The target is a bacterial ParB/Sulfiredoxin domain-containing protein.

Target sequence: MEQKYQIGTISGKIIWDVEKIQKDISQYVIKEYNTFQLLEENPFYGNEQYAMSTDISIPLIVVELKKGKEKLIDGNHRLFKANKSGHKTIAAHYLSEEEHKKYIVEYDEKLYEKIVEEF

Starting minibinder sequence: SNLSDEAFKNFMERLEKRQRQPNFEPLHKLHKYLKRLYALEKSGQGNSEEAKEARSKIRELTIKILEYAISQGDKELAQVMIDIYTALFQ

Predicted structure:
């Protein structure tokens, strides 16, 4: 079972191969994020009871969609738990715009540029 | 027009139900601005610059998402956009 993360937009969708990112994860720096702020920008709609059973010591994955705009692509449940549990910061691996594009399924430069304009 | 408590709860429930499927970013934004507008109105700040910006963003997003929903034949999504627009801008 391949782990993928998808976002949909009016212009189209982006799908990341998260399993492949995880295999390479040690290459990507870890940054600390304000938990509340990150959750506001990446709202949680999943199962809250299940989220409380996750391991928040495992860093999230955040990508730079464009200059000044980041997106959470892994760890939505852990982020929810961290916020509910009162943790003010949470760790995430950070991938720059150039770094995360390698993991986009069927990457198309023109489509990507059109999609990130919606952000 | 101000968001009534009943309308706000209804719209939030319908938007959240949609978001449990594949993530659709325009709905995330719409959900955020509706929450912001509602909070501002409940605190007496319904005429603030922040509330005006939230209304502007909600108007823009509902129109764009409605056009998208029609293009996809998504009647349920189209209807919730119509209902939000009617409640706020008529």
């Amino acid at each position: 079972m391949e782990q993928k993360y998808q976002i949909g937009t009016i212009s189209g969708k982006i799908i990341w191969d998260v399993e492949k990112i995880q295999k390479d994860i040690s290459q990507y720096v870890i940054k600390e994020y304000n938990t509340f702020q990150l959750l506001e920008e990446n709202p949680f709609y999943g199962n809250e009871q299940y989220a409380m059973s996750t391991d928040i010591s495992i860093p999230l994955i955040v990508v730079e969609l464009k200059k000044g705009k980041e997106k959470l692509i892994d760890g939505n449940h852990r982020l929810f738990k961290a916020n509910k549990s009162g943790h003010k910061t949470i760790a995430a691996h950070y991938l720059s715009e150039e770094e995360h594009k390698k993991y986009i399924v069927e990457y198309d430069e023109k489509l990507y540029e059109k999609i990130v304009e919606e952000f | 027009s101000n968001l009534s408590d009943e309308a706000f709860k209804n719209f939030m429930e319908r938007l959240e139900k949609r978001q449990r499927q594949p993530n659709f970013e325009p709905l995330h934004k719409l959900h955020k601005y509706l929450k912001r507008l509602y909070a501002l109105e409940k605190s007496g700040q319904g005429n603030s610059e922040e509330a005006k910006e939230a209304r502007s963003k909600i108007r823009e997003l509902t129109i764009k998402i409605l056009e998208y929903a029609i293009s996809q034949g998504d009647k349920e999504l189209a209807q919730v956009m119509i209902d939000i627009y009617t409640a706020l801008f008529q």

Every structure and outcome described here is a computational prediction, not a measurement.

## Design 1: positions 25 and 64

The binder changes from E to W at position 25 and from K to Y at position 64, and predicted binding is much weaker. In the starting design, E25 of helix 2 forms a salt bridge with target K71, makes a backbone hydrogen bond with G8, and rests against I7, T9 and F119. Binder K64, in helix 3, only grazes target I10. The variant cannot be placed reliably on the target. A bulky, uncharged tryptophan cannot keep the salt bridge, which is a plausible cause, but the two substitutions are not separated. The starting sequence remains the working design.

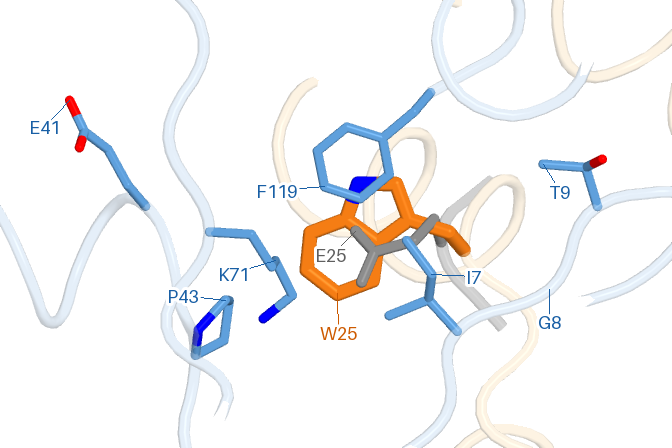
E to W at binder position 25, with the old side chain gray, the new one orange, and target residues including G8, K71 and F119 blue. Here and below, any dashes link polar atoms that lie close in one sampled model; the text counts only contacts that most of the models share.

## Design 2: position 23

With N to P at position 23, predicted binding becomes much weaker. The binder's N23 lies in the loop between helices 1 and 2, where it hydrogen-bonds to target Y5, touches I7 and pairs its backbone with that of G8. Proline has neither a polar side chain nor a backbone NH, and its ring restricts the loop's shape. Any of these could explain why no convincing complex emerges, and the substitution is dropped.

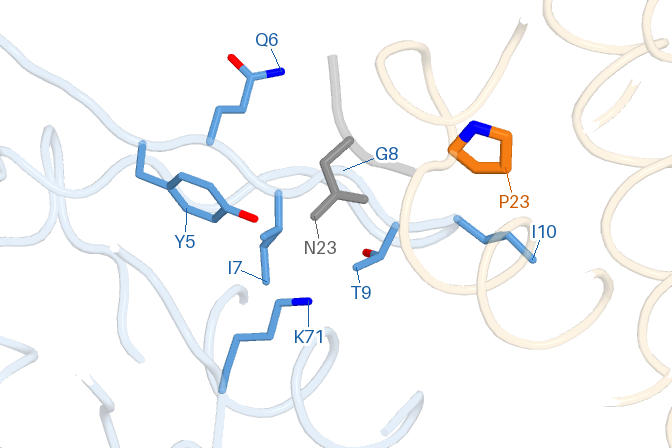
N to P at binder position 23, overlaid on the earlier pose beside target Y5, I7 and G8.

## Design 3: positions 28 and 31

Two substitutions in helix 2, H to D at position 28 and H to Y at position 31, together strengthen predicted binding. Both histidines lie against target Y45, and H28 also hydrogen-bonds to it. The new D28 keeps these interactions, reaches target P43 and forms a salt bridge with K71, while the binder's larger Y31 ring covers both P43 and Y45. Elsewhere, binder K32 meets target E40, although N23 and E25 lose some packing against the target's strand.

Fuller coverage of the target loop bearing P43 and Y45 may explain the gain, but neither substitution can be credited alone. Both enter the working design.

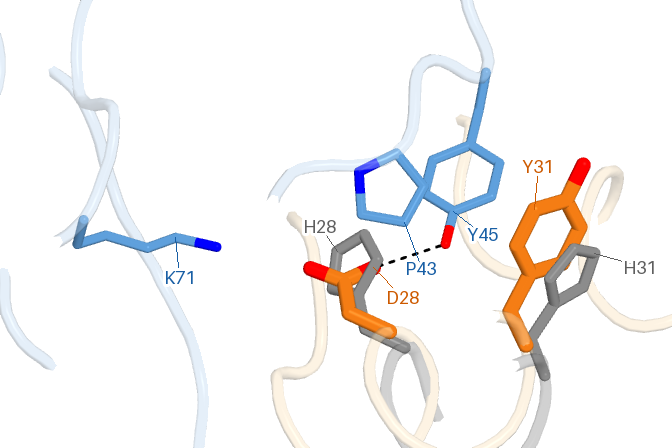
H to D at binder position 28 and H to Y at position 31, with target P43, Y45 and K71.

## Design 4: position 25

Changing E to F at position 25 makes predicted binding much weaker. In the working design, E25 pairs its charge with target K71, bonds to the G8 backbone and leans on F119. Phenylalanine might seem a good neighbor for F119, yet the variant has no dependable bound arrangement. This lone substitution, which is discarded, suggests that the site needs glutamate's charge, its shape, or both.

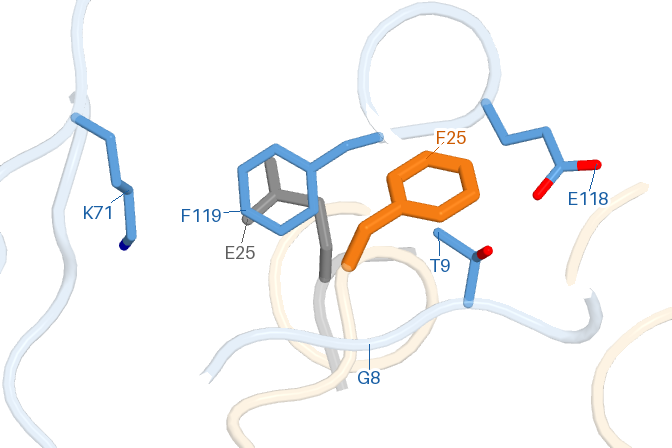
E to F at binder position 25, near target G8, K71 and F119.

## Design 5: position 36

R to Q at position 36 also gives much weaker predicted binding. Binder R36, farther along helix 2, forms a salt bridge with target E40. Glutamine is polar but shorter and neutral, so it cannot supply that attraction. The lost charge pair may be why the binder no longer settles in a clear position. The working design keeps arginine.

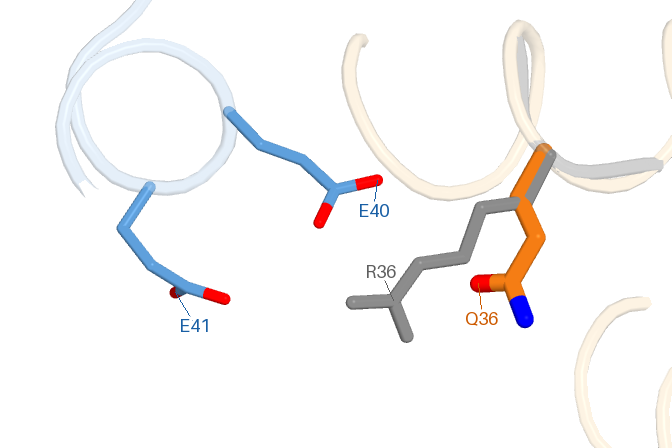
R to Q at binder position 36, superimposed on the earlier pose with target E40 and E41.

## Design 6: positions 25 and 64

This design combines E to F at position 25 with K to R at position 64, and it is predicted to bind much more weakly. Binder K64 touches target I10 in the working design, and arginine preserves its long, positive character. The modelled complex is too uncertain to show what arginine does. Phenylalanine at position 25 already causes a large loss alone, and neither substitution is kept.

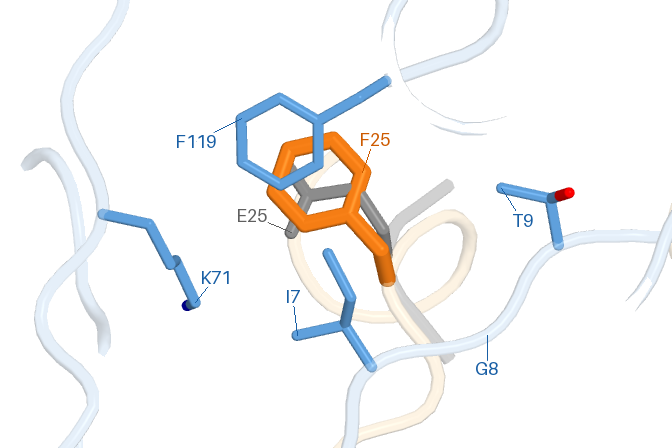
E to F at binder position 25, among target I7, G8, T9, K71 and F119.

## Design 7: positions 25 and 68

When E to F at position 25 comes with Y to F at position 68, predicted binding is again much weaker. Binder Y68, in helix 3, lies against target I10, and phenylalanine retains its ring without the hydroxyl. With F25 present and no trustworthy structure to inspect, the value of that hydroxyl stays unknown. Design 3 remains the working design.

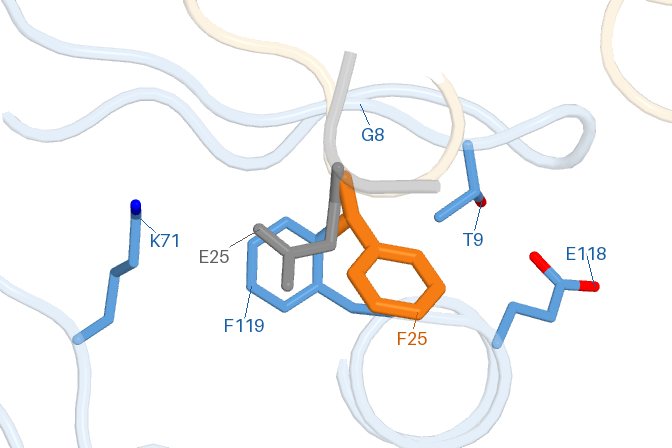
E to F at binder position 25, shown with target G8, T9, K71, E118 and F119.

## Design 8: position 19

After Q to I at position 19, predicted binding is far weaker. Binder Q19, in helix 1, rests against target Y45. A hydrophobic residue might appear to suit that ring, but the variant yields no reliable complex. Isoleucine branches close to the backbone and lacks an amide, so it may miss both the reach and the polarity of glutamine. Q19 stays.

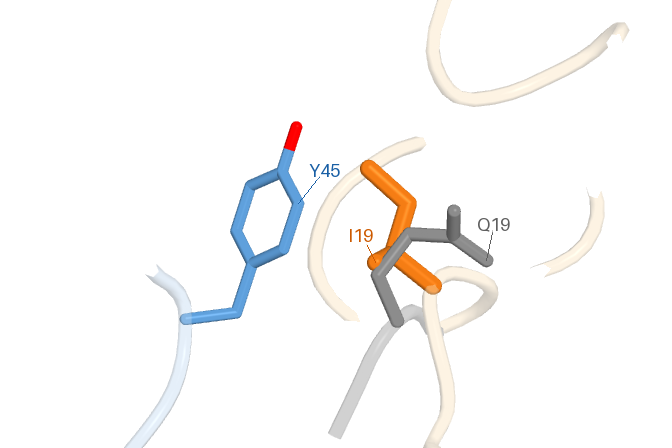
Q to I at binder position 19, beside target Y45.

## Design 9: position 28

The substitution of D to N at position 28 leads to stronger predicted binding. Asparagine is about the size of aspartate but neutral. It keeps the hydrogen bond to target Y45 and the contact with P43, while giving up packing against Y45 and the salt bridge with K71. Binder E25 also regains its contact with target I7.

The contacts do not clearly explain the gain. Perhaps K71 is already well served by the binder's E25, and a second acid nearby costs more than it contributes. N28 joins the working design.

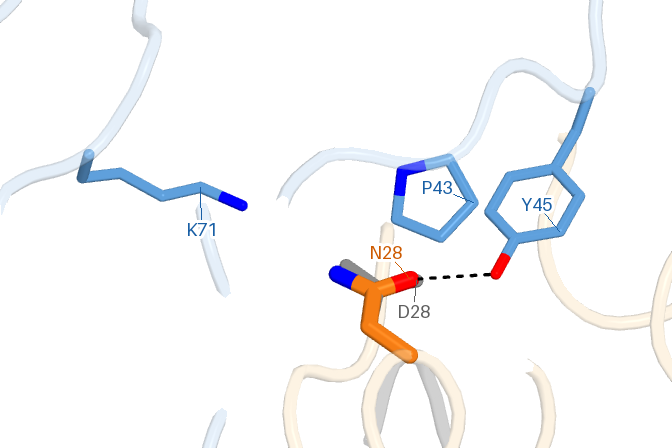
D to N at binder position 28, with target P43, Y45 and K71.

## Design 10: position 22

With P to E at position 22, predicted binding is much stronger. The proline, in the binder's loop, only brushes target Q6, and the glutamate has no lasting contact with the target. The differences appear elsewhere: binder N23 gains a hydrogen bond to target Y5 and packing against I7, while binder K32 leaves target E40 and bonds to the E41 backbone. Binder E25 and N28 lose touch with target I7 and P43, respectively.

The effect therefore seems indirect. Removing a rigid proline may let the loop fit the target's strand more closely. E22 is carried forward in the working design.

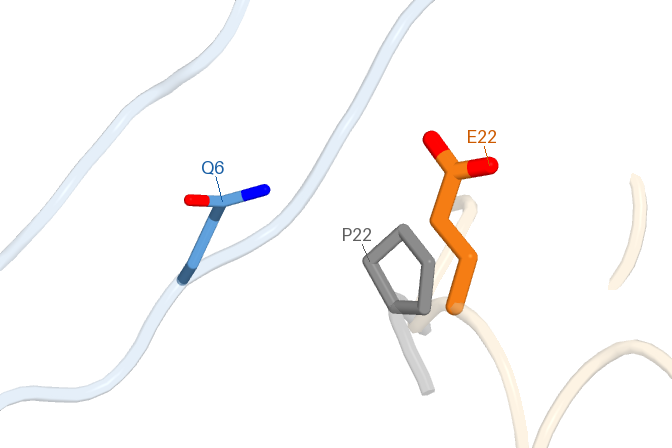
P to E at binder position 22, near target Q6.

## Design 11: position 26

P to M at position 26 weakens predicted binding. Both residues, near the start of helix 2, sit against target I10. Contacts shift around them: binder K32 loses its hold on target E41 and P43, while the gains include a hydrogen bond from binder K29 to the target's F119 backbone. Proline often suits the first turn of a helix, and here it may help set the helix's position. The working design retains it.

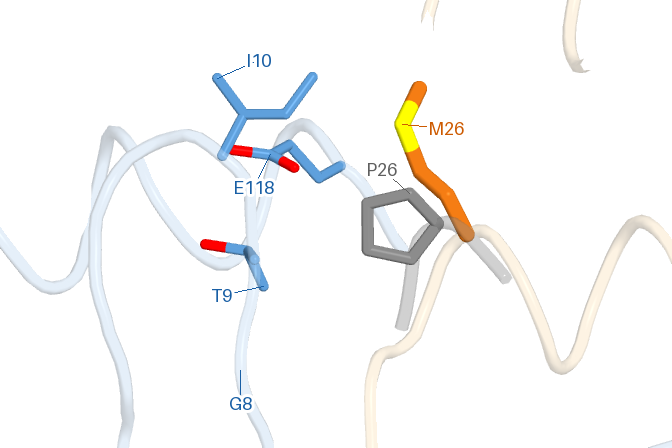
P to M at binder position 26, with target G8, T9, I10 and E118.

## Design 12: positions 20 and 68

Pairing R to I at position 20 with Y to E at position 68 leaves predicted binding much weaker. Binder R20, in helix 1, lies against target Y45, and binder Y68 covers target I10. The variant's placement is uncertain. A charge beside hydrophobic I10 could be costly, as could a shorter, branched side chain beside Y45. Either may be responsible, and both are set aside.

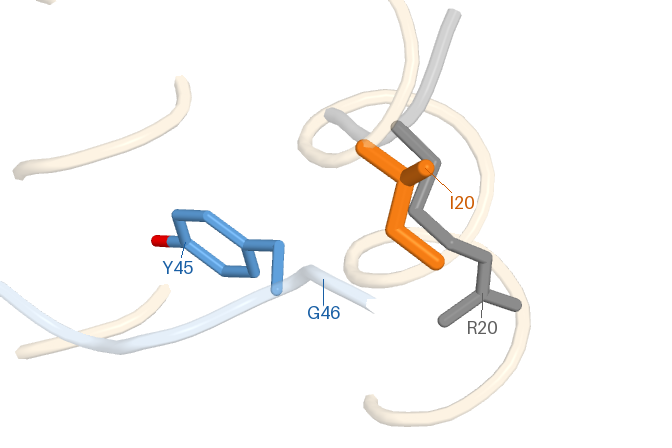
R to I at binder position 20, overlaid on the earlier pose with target Y45 and G46.

## Design 13: position 20

R to M at position 20 leaves predicted binding essentially unchanged. Methionine contacts target Y45 as arginine does, and the rest of the interface holds steady. This suggests that a long, flexible side chain is enough here, with or without a positive charge. As nothing is gained, the working design keeps R20.

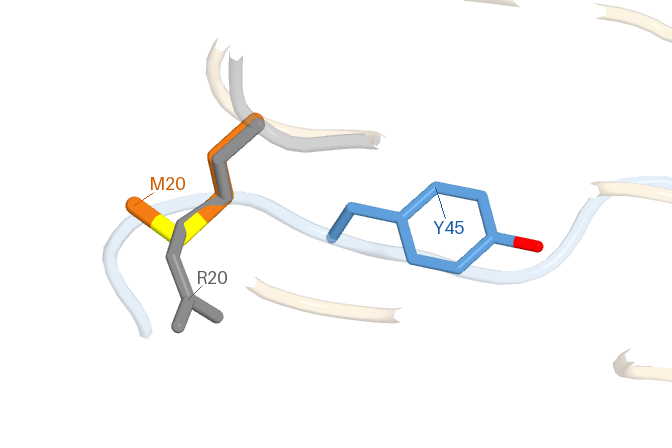
R to M at binder position 20, next to target Y45.

## Design 14: position 19

Changing Q to H at position 19 results in weaker predicted binding. Histidine still touches target Y45, and binder N28 gains packing there. However, binder R20 loses contact with that ring, and binder K32 lets go of target E41 and P43. The stiffer histidine may disturb how its neighbors fit around Y45. Glutamine, now favored over two alternatives, remains.

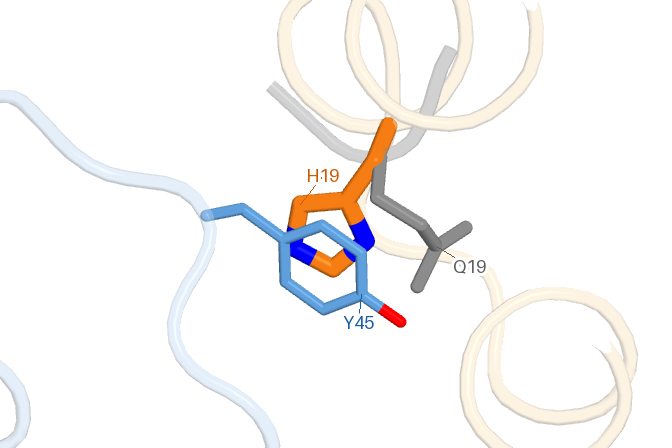
Q to H at binder position 19, alongside target Y45.

## Design 15: positions 25 and 68

Here E to D at position 25 accompanies Y to L at position 68, and predicted binding is much weaker. Aspartate keeps the negative charge but is a carbon shorter, so it may struggle to reach target K71. Leucine stays hydrophobic but lacks the broad ring that meets target I10. No well-defined complex is available to distinguish these explanations, and neither substitution is adopted.

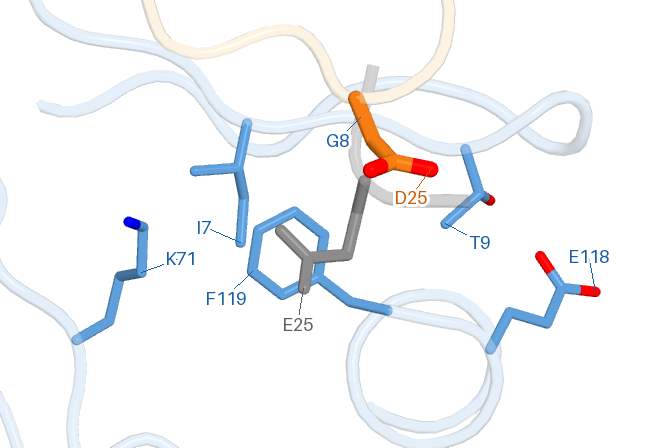
E to D at binder position 25, with target residues including G8, K71 and F119.

## Design 16: positions 20 and 64

R to I at position 20, together with K to Y at position 64, makes predicted binding far weaker. Binder R20 rests on target Y45, whereas binder K64 only skims target I10. The variant has no clear bound position. Each substitution has appeared before in a pair with much weaker predicted binding, but never alone, so the cause is unresolved. The working design is unchanged.

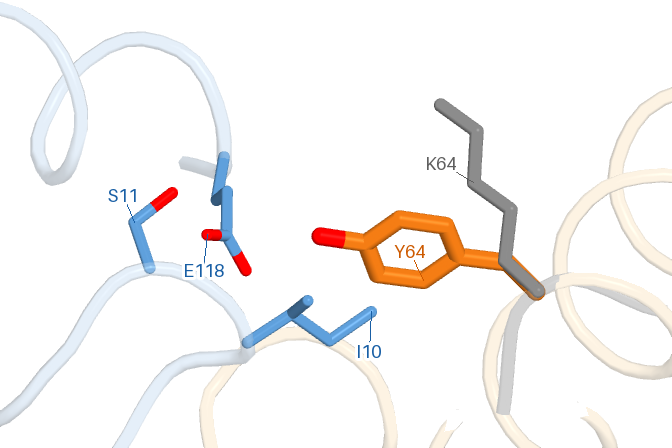
K to Y at binder position 64, superimposed on the earlier pose near target I10, S11 and E118.

## Design 17: position 23

With N to I at position 23, predicted binding is weaker. Isoleucine keeps the backbone bond to target G8 and the contact with I7, and also reaches Y45, but the hydrogen bonds to Y5 and the Q6 backbone disappear. Binder E22 gains a salt bridge with target K13, and binder K32 shifts from target E41 and P43 to E40. The new contacts apparently do not make up for asparagine's hydrogen bonds, so N23 stays.

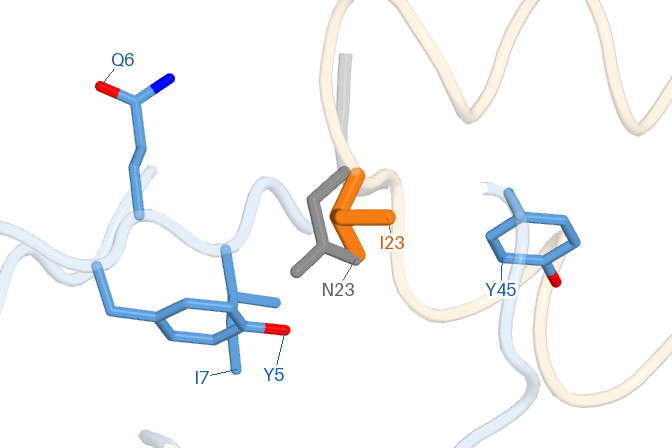
N to I at binder position 23, with target Y5, Q6, I7 and Y45.

## The final design

Design 10 is the best overall, with much stronger predicted binding than the start. It carries P to E at position 22, H to N at position 28 (by way of D), and H to Y at position 31.

Final sequence: SNLSDEAFKNFMERLEKRQRQENFEPLNKLYKYLKRLYALEKSGQGNSEEAKEARSKIRELTIKILEYAISQGDKELAQVMIDIYTALFQ

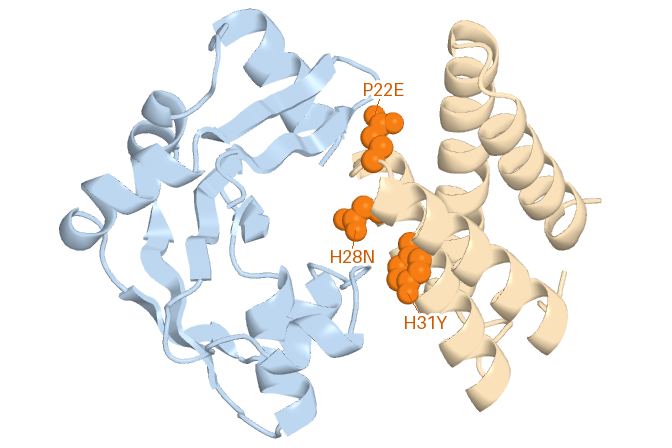
The final complex, with the target pale blue, the binder pale orange, and side chains that differ from the start as orange spheres.

## What this target wants from a binder

The final interface is modelled with confidence, and the predictions favor a binder that engages both the target's Y5 to I10 stretch and its P43 and Y45 loop. Along the first, binder N23 and E25 pair their backbones with target G8. Position 23 favors a small amide that can hydrogen-bond, and position 25 favors glutamate, which reaches target K71. Binder F24, P26 and Y68 gather their rings around target I10, while binder K29 holds the target's end at E118 and F119.

Around target Y45, the predictions favor binder glutamine at 19, a long flexible side chain at 20 and a neutral hydrogen-bonding residue at 28, with further packing from E16 and Y31. Binder K32 engages target E41 and P43. Arginine is favored over glutamine at 36, although its salt bridge with target E40 is not among the final contacts.

The predictions disfavor an aromatic residue at binder position 25, proline or isoleucine at 23, and isoleucine or histidine at 19. Aspartate at 25, isoleucine at 20 and substitutions at 64 or 68 deserve caution, but appear only in pairs. Proline depends on its setting: it is favored over methionine at 26, while glutamate is strongly favored over it at 22, even without a steady contact of its own.